# Nanobody swaps against a RelE/ParE family toxin

The target was a type II toxin-antitoxin system RelE/ParE family toxin from an unclassified Psychrobacter.

Target sequence: MSFRLLISEQAEQDMIELAHWYESQQVGLGNRFIDELENTFKIIQNTPQIYVVVYRDVRRGLLRKFPVMVLYLIDNHTIQVIAIMHASRNPLRWQDRVDV

Starting nanobody, numbered sequentially along the chain: EVQLVESGGGLVEAGGSLRLSCVASGLTVRSYHMAWFRQVPGQEREFVSHIFRNSDFTYYADSVKGRFTISRDNAKNAMYLQMNELKPDDTAVYYCAASRGLRYGVTSPLTYDFWGQGTQVTVSS

Structure prediction before any mutation:
Amino acid sequence: MSFRLLISEQAEQDMIELAHWYESQQVGLGNRFIDELENTFKIIQNTPQIYVVVYRDVRRGLLRKFPVMVLYLIDNHTIQVIAIMHASRNPLRWQDRVDV
Amino acid sequence: EVQLVESGGGLVEAGGSLRLSCVASGLTVRSYHMAWFRQVPGQEREFVSHIFRNSDFTYYADSVKGRFTISRDNAKNAMYLQMNELKPDDTAVYYCAASRGLRYGVTSPLTYDFWGQGTQVTVSS
């Protein structure tokens, strides 16, 4: 495993907000969300190009059991997670996070 | 200077209980992500549990769900791990850890900036 996965500060906040939101909907659901998110990170680390590019160099991964996407860049053996959001969200909600 | 000091480890029979404590100085436990990890000699540190900063939201490794409970006491600036239904496989050195962010995810040791010295837990069969 040669790639290191980093979560941006904005994506950390996304993760925390989603985890709290799911837990408020049902006890234990926040934990299941984090389980699936961590599994998705492992998939991306193992096979960084497994998901398609959707905007410039940004790739879009999807969680198996939640309607949540993980948006990431690949840069010099590092994976940078830039956003974690509901999959139906308007792309404008995250596209300004990519370096202009 | 940040210091995290674990205590409460010991020898216990399988099925028994222990409560670990982590007392912090140089940081406020409420304001940090706090976690427990454990390590068996010759193996990498294994994630056990996490409590999110500024929140009561907790997260657990599958191997300890339902048996272990992480909590904190803001007045004592301390974090706890209540361990019930202990198994021989729970034998390890337990470490308290802290971080401001979750840069490498919740379960990676690389995320955590501050670590205690560890406390030994031994579960006999």

Every structure and binding outcome here was computed rather than measured.

## Round 1

The swap was F to N at position 57, in the binder's CDR2. F57 had rested against target A19, H20, E23, G30 and I34.

Predicted binding was weaker, and the starting design remained the current lead. The variant could not be placed reliably. A small polar amide probably could not cover the helical surface that the ring had spanned.

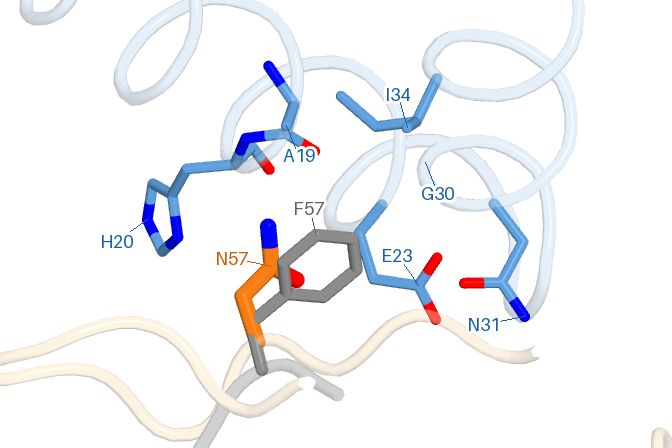
F to N at position 57, with the old side chain gray, the new one orange and target residues, including A19, H20 and I34, blue. Only one of the repeated predictions is pictured each time, with dashes for its possible hydrogen bonds; the discussion ignores those that don't recur across predictions.

## Round 2

CDR3 received V to I at position 106 and L to Y at position 110. V106 had formed a backbone hydrogen bond with target E38; L110 had no lasting contact.

Predicted affinity was about the same, and neither swap was kept. I106 retained the bond and reached target I34, while binder Y60 lost its backbone bond to target N31. Gain and loss may have cancelled.

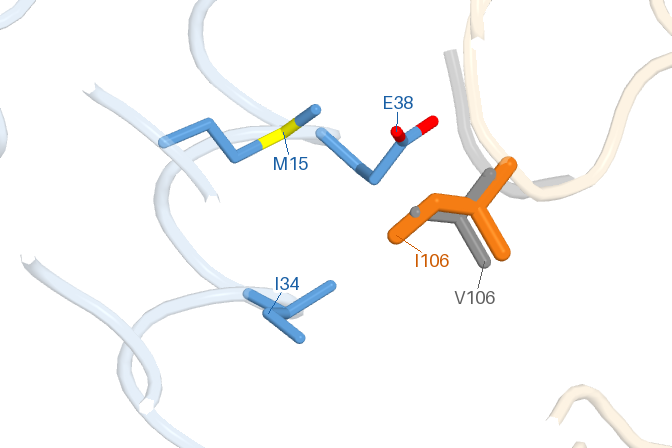
V to I at position 106, with target M15, I34 and E38.

## Round 3

This round combined Y to N at position 59 in CDR2 with L to F at position 102 and Y to L at position 104 in CDR3. Y59 had lain against target N31, I34 and D35, hydrogen bonding to D35. L102 had touched target E12, M15 and I16, and Y104 the target strand at R4 and L6.

The variant underperformed badly in silico and was dropped. No dependable pose emerged. Removing two aromatic rings while enlarging the leucine plausibly spoiled the fit, though no single swap could be blamed.

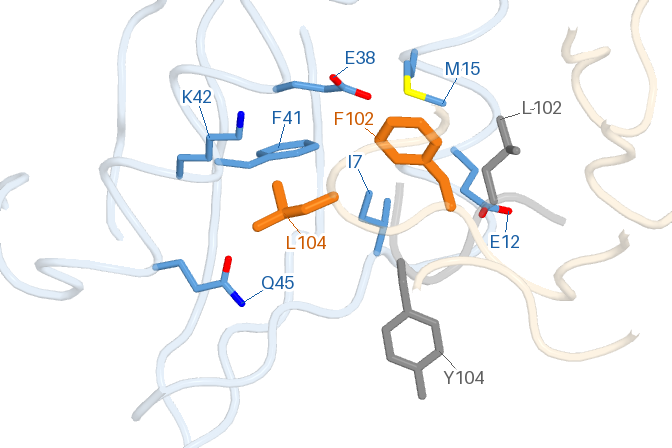
L to F at position 102 and Y to L at position 104, with target residues including I7, M15 and F41.

## Round 4

The swaps were Y to E at position 59, L to R at position 102 and V to I at position 106. Y59 had covered target N31, I34 and D35, L102 had met E12, M15 and I16, and V106 had bonded to E38.

Predicted affinity was much lower, so the current lead stood. The binding geometry was uncertain. Glutamate near target D35 may have been repelled, and arginine may have suited the nonpolar M15 and I16 poorly.

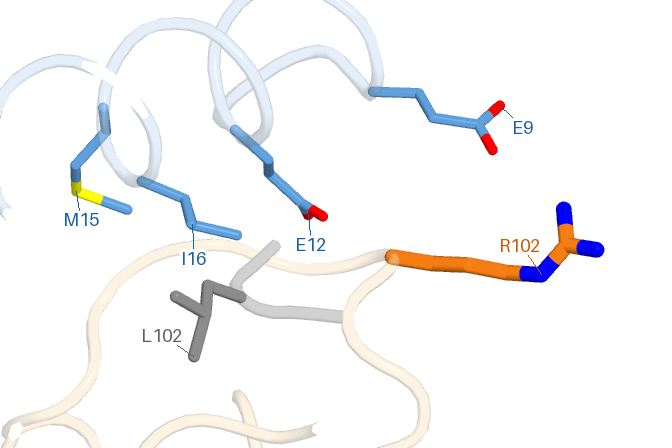
L to R at position 102, laid onto the earlier pose, with target E9, E12, M15 and I16.

## Round 5

CDR3 took R to P at position 100 and R to E at position 103. R100 had no regular target partner, while R103 had made backbone hydrogen bonds with target I7 and E12.

The pair was predicted to improve binding, and this design became the current lead. E103 lay against target R4, formed a salt bridge with it and paired backbones with target L5. Binder F52 gained target M15, and framework D62 bridged to target R32, although that arginine also lay near the positive binder K65. Binder F52 and F57 lost packing against target I34, as did L102 against E12. Charge pairing or a proline-stiffened loop could have helped, but their effects were not separated.

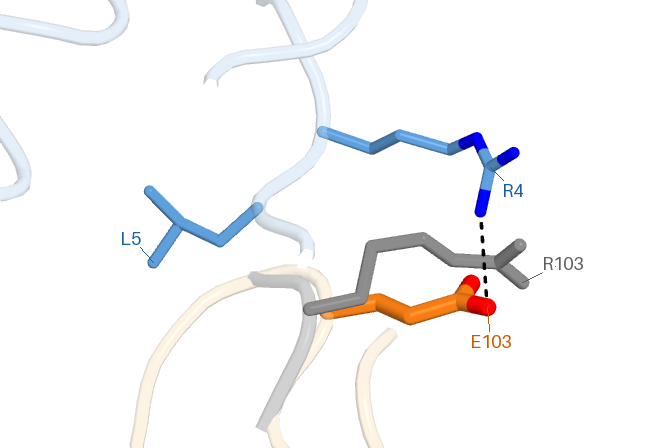
R to E at position 103, with the old binder laid onto the new pose beside target R4 and L5.

## Round 6

The only swap was S to A at position 99, a CDR3 site without persistent target contact.

Predicted binding was essentially unchanged, and the serine stayed. Alanine found no partner either, so losing the hydroxyl apparently mattered little in this background.

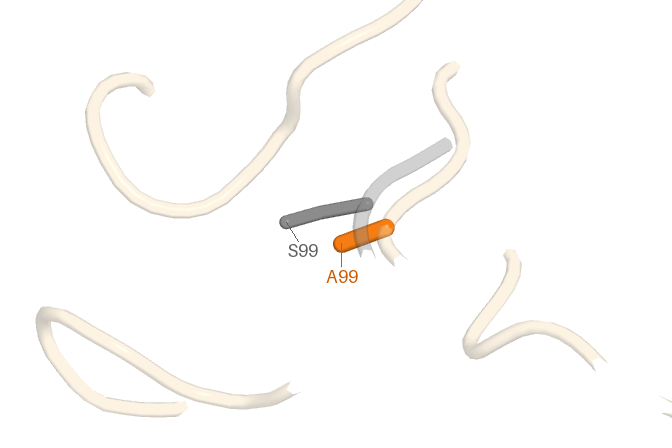
S to A at position 99, with no target residue near enough to draw.

## Round 7

The swaps were N to R at position 54 in CDR2, plus T to S at position 107 and L to E at position 110 in CDR3. Only T107 had consistently touched the target, through a backbone hydrogen bond to E38.

The variant outperformed the current lead in silico and replaced it. S107 held target E38 through both backbone and side-chain bonds, while R54 and E110 made no lasting contact. Binder H33 gained packing against target E12, and E103 against L6. Target R32 lost both its bridge to binder D62 and its proximity to K65. The serine's bond may have contributed, although indirect effects of the other swaps were also possible.

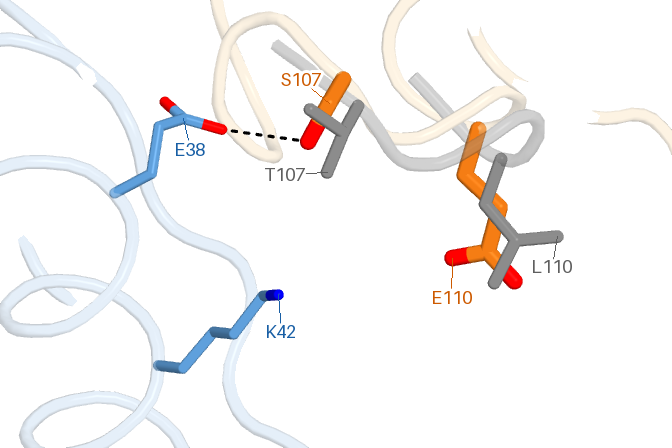
T to S at position 107 and L to E at position 110, with target E38 and K42.

## Round 8

This round paired F to S at position 57 with E to W at position 103. F57 had covered the target patch around A19, H20 and G30; E103 had engaged target R4, L5 and L6.

By the model, the variant was less likely to bind, and it was set aside. S57 touched only target I16, and W103 only L6. Binder L102 gained a backbone bond with target I7, but T58 lost its own with N31. As in round 1, removing the ring at 57 was a likely cost.

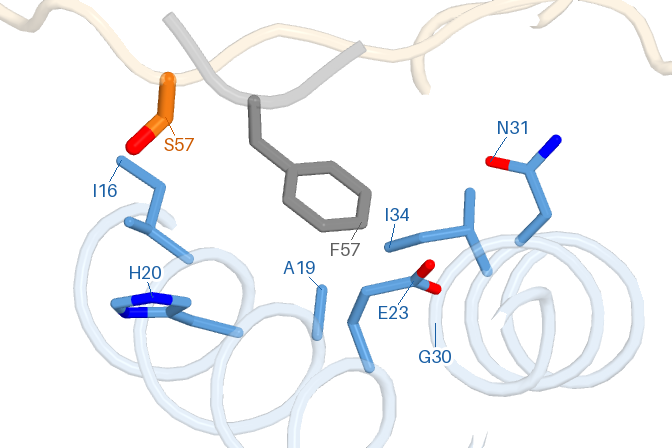
F to S at position 57, with target residues including I16, A19, H20 and G30.

## Round 9

CDR2 received S to N at position 55 and T to S at position 58. S55 had only grazed target I16 and H20, and T58 had a backbone hydrogen bond to target N31.

Predicted affinity hardly moved, so neither swap was carried forward. N55 settled against I16 and H20 and hydrogen bonded to the histidine, while S58 merely brushed N31. One contact seemed to have been traded for another.

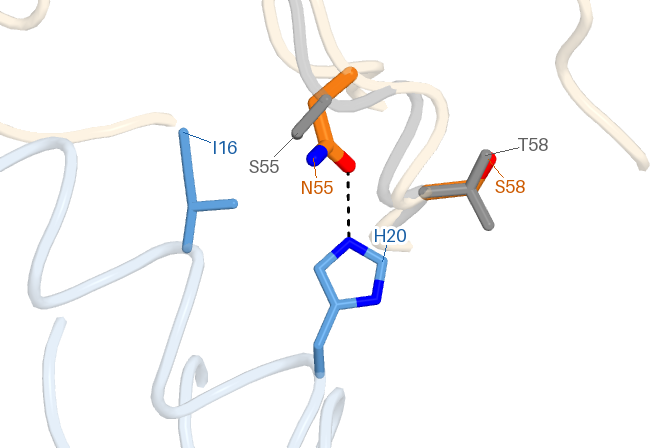
S to N at position 55 and T to S at position 58, with target I16 and H20.

## Round 10

The swaps were F to T at position 52 in CDR2 and L to W at position 102. F52 had nestled against target M15, I16 and I34, and L102 against target I7.

Predicted binding was far weaker, and the variant was discarded. Its placement was unreliable. Threonine probably underfilled the hydrophobic patch, while tryptophan may have been too bulky nearby.

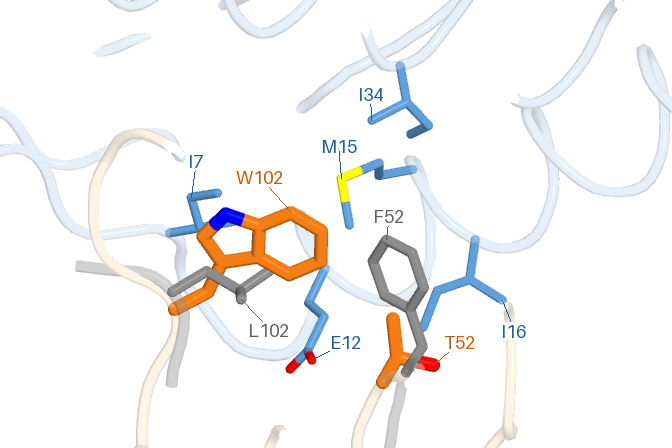
L to W at position 102 and F to T at position 52, with target I7, E12, M15, I16 and I34.

## Round 11

The single swap was Y to G at position 104. The tyrosine had leaned on target R4.

The change was predicted to impair binding and was not kept. G104 paired backbones with target L5, and binder D62 regained its bridge to target R32, with K65 again near that like charge. These contacts apparently could not replace the ring's packing, and glycine may also have loosened CDR3.

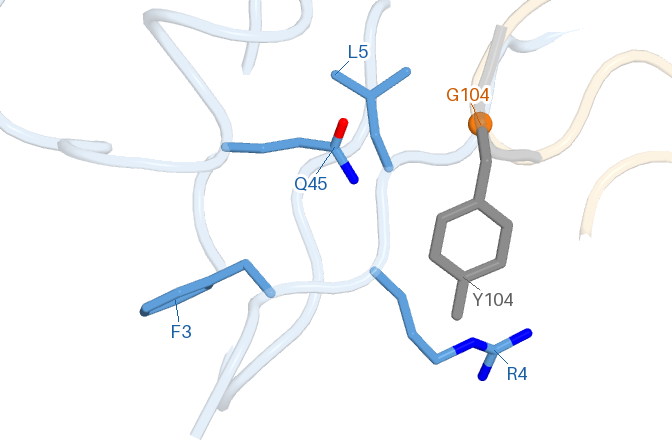
Y to G at position 104, with target F3, R4, L5 and Q45.

## Round 12

This round made Y to E at position 59 and Y to W at position 104. Y59 had covered target N31 and I34 and bonded to D35; Y104 had touched target R4.

Predicted affinity was sharply lower, leaving the current lead in place. E59 bonded to N31 and touched I34, but put its negative charge beside D35. W104 lay against target S2 and Q45. Binder R54 gained a salt bridge to target E9, and Y60 lost its bond to N31. Repulsion from D35 was a plausible cause, though the tryptophan's share was unknown.

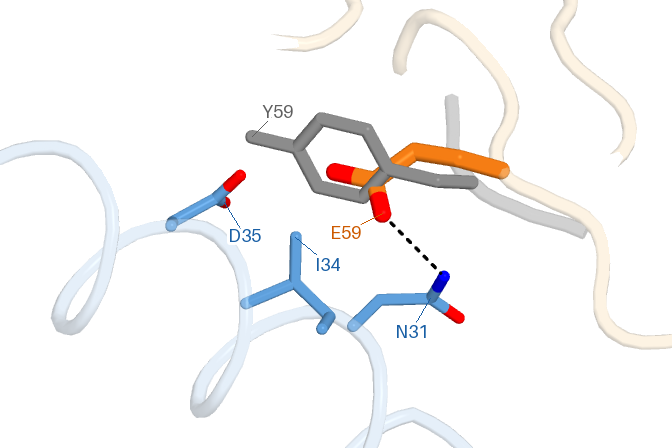
Y to E at position 59, with target N31, I34 and D35.

## Round 13

The swaps were R to K at position 53, S to A at position 99 and E to R at position 103. R53, in CDR2, had formed salt bridges with target E9 and E12. S99 had no stable partner, and E103 had engaged target R4, L5 and L6.

The variant roughly tied with the current lead in silico and was not adopted. The pose shifted: K53 scarcely reached E12, while R103 touched L6 and paired backbones with target I7. Binder Y59 traded target N31 for E38 and K42, and T58 gained a bond to N31. Binder H33 and F52 lost packing against E12 and I16, respectively. The rearrangement may have compensated for the missing salt bridges.

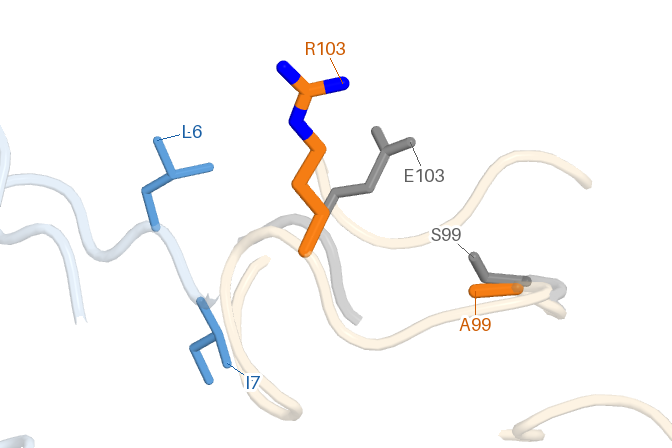
E to R at position 103 and S to A at position 99, with the old binder laid onto the new pose beside target L6 and I7.

## Round 14

S to A at position 99 was tried alone again, now on the design from round 7. The serine still had no enduring target contact.

Predicted binding was stronger, making this the current lead. A99 made no steady contact either, so the contacts did not explain the gain. Given the tie in round 6, any effect on loop shape may have depended on the surrounding sequence.

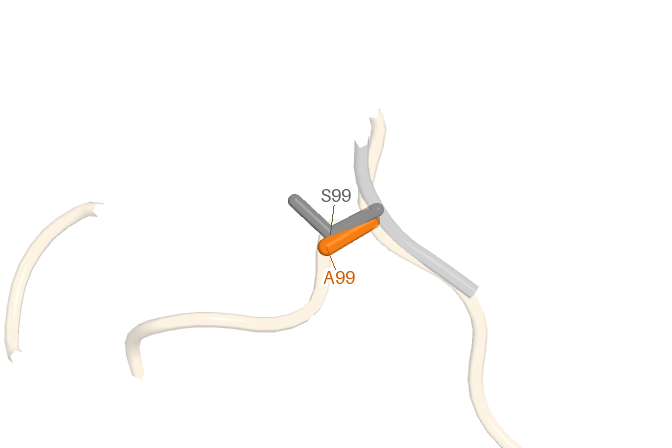
S to A at position 99, with no target residue within drawing range.

## Round 15

CDR2 took F to L at position 52, S to F at position 55 and Y to T at position 59. F52 had touched target M15, I16 and I34, S55 had hydrogen bonded to H20, and Y59 had covered N31, I34 and D35.

The variant was much less likely to bind, by the model, and was dropped. No trustworthy arrangement was found. Smaller residues at 52 and 59 probably left gaps, and phenylalanine lacked serine's bonding hydroxyl.

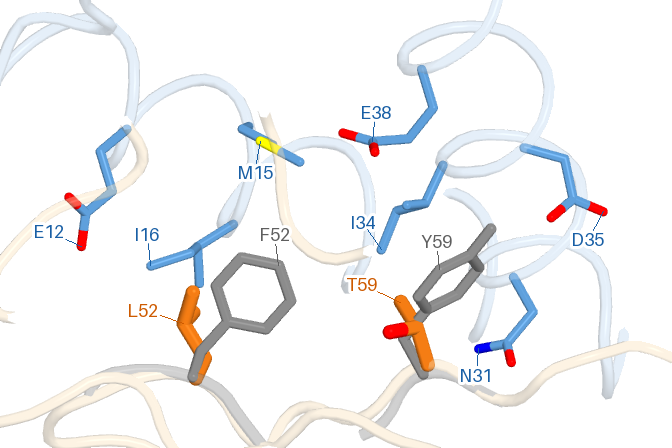
Y to T at position 59 and F to L at position 52, laid onto the earlier pose, with target residues including M15, I16, I34 and D35.

## Round 16

The swaps were F to E at position 52, F to W at position 57 and S to G at position 107. The phenylalanines had covered target helix residues including M15, I16, A19 and I34, and S107 had bonded to target E38.

Together they were predicted to impair binding severely, and none was kept. The new contacts could not be assigned. Burying a charge at 52 was a likely penalty, so this round said little about tryptophan at 57.

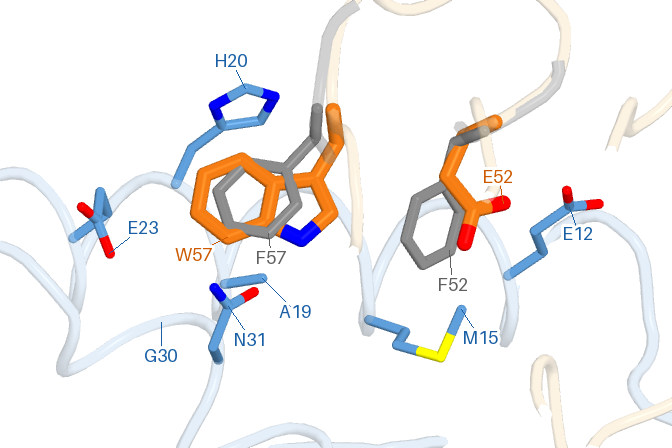
F to W at position 57 and F to E at position 52, with target residues including E12, M15, A19 and H20.

## Round 17

This round combined S to Y at position 55, Y to D at position 59 and L to K at position 102. S55 had bonded to target H20, Y59 had met N31, I34 and D35, and L102 had touched I7, E12 and M15.

Predicted affinity was far lower, and the current lead held. The model gave no convincing pose. Echoing round 4, an acid near target D35 and a charge near M15 were both plausible mismatches.

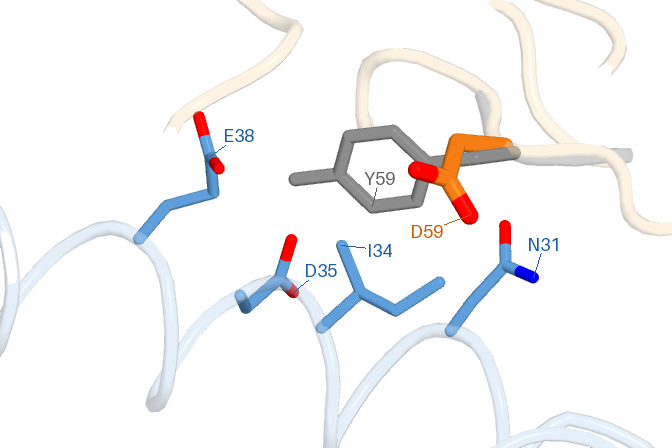
Y to D at position 59, laid onto the earlier pose, with target N31, I34, D35 and E38.

## Round 18

The lone swap was F to V at position 52, whose ring had spanned target M15, I16 and I34.

The variant underperformed by a wide margin in silico and was rejected. V52 reached only I16, and binder Y104 lost target Q45. Because valine is also nonpolar, this isolated swap suggested that the site needed size and reach as well as hydrophobicity.

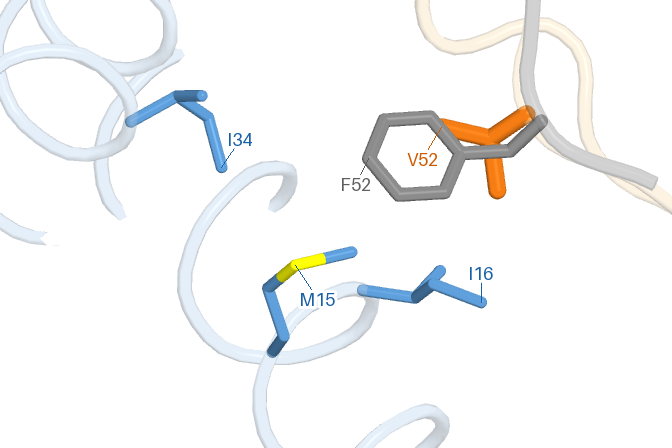
F to V at position 52, with target M15, I16 and I34.

## Round 19

The swaps were F to V at position 52 and F to L at position 57. F52 had contacted target M15, I16 and I34, and F57 the adjoining A19, H20, E23, G30 and I34.

Predicted binding was much weaker, and neither swap was retained. The complex had no well-defined arrangement. Valine alone had already been very costly, so leucine's contribution remained unclear.

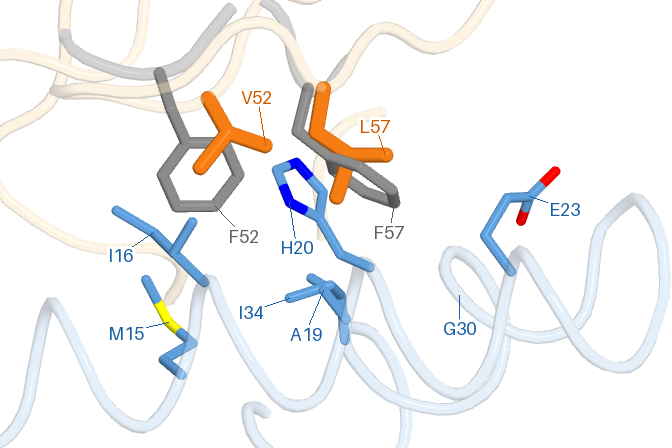
F to L at position 57 and F to V at position 52, with target residues including M15, I16, H20 and I34.

## The best design and what the predictions favored

The design from round 14 was best overall, with far stronger predicted binding than the start. It carried P100 and E103 from round 5, R54, S107 and E110 from round 7, and A99.

Final sequence: EVQLVESGGGLVEAGGSLRLSCVASGLTVRSYHMAWFRQVPGQEREFVSHIFRRSDFTYYADSVKGRFTISRDNAKNAMYLQMNELKPDDTAVYYCAAAPGLEYGVSSPETYDFWGQGTQVTVSS

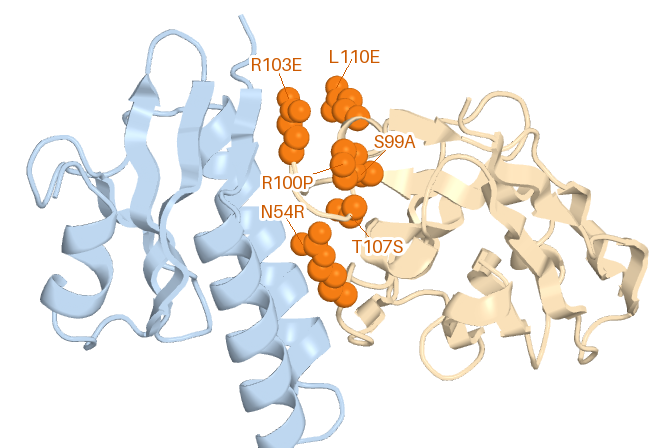
The whole final complex, with the target pale blue, the binder pale orange and side chains that differ from the start as orange spheres.

Against the target's helices, the predictions favored an aromatic CDR2: F52 over M15, I16 and I34, F57 across A19, H20 and G30, and Y59 beside N31 and I34, bonding to D35. Single swaps supported both phenylalanines, whereas Y59 was only changed in combinations.

In CDR3 they favored a ring at 104 against target R4 and, less certainly, a medium-sized nonpolar residue at 102. The best design also used small hydroxyl side chains, S55 and S107, to bond to target H20 and E38, and R53 to pair with E9 and E12. Binder position 103, along the target strand, accepted either charge in the combinations tried, and A99 helped in one background only.

The predictions argued against shrinking the binder's rings at 52, 57 or 104. With less direct evidence, they also disfavored small or acidic residues at 59 and bulky or charged ones at 102.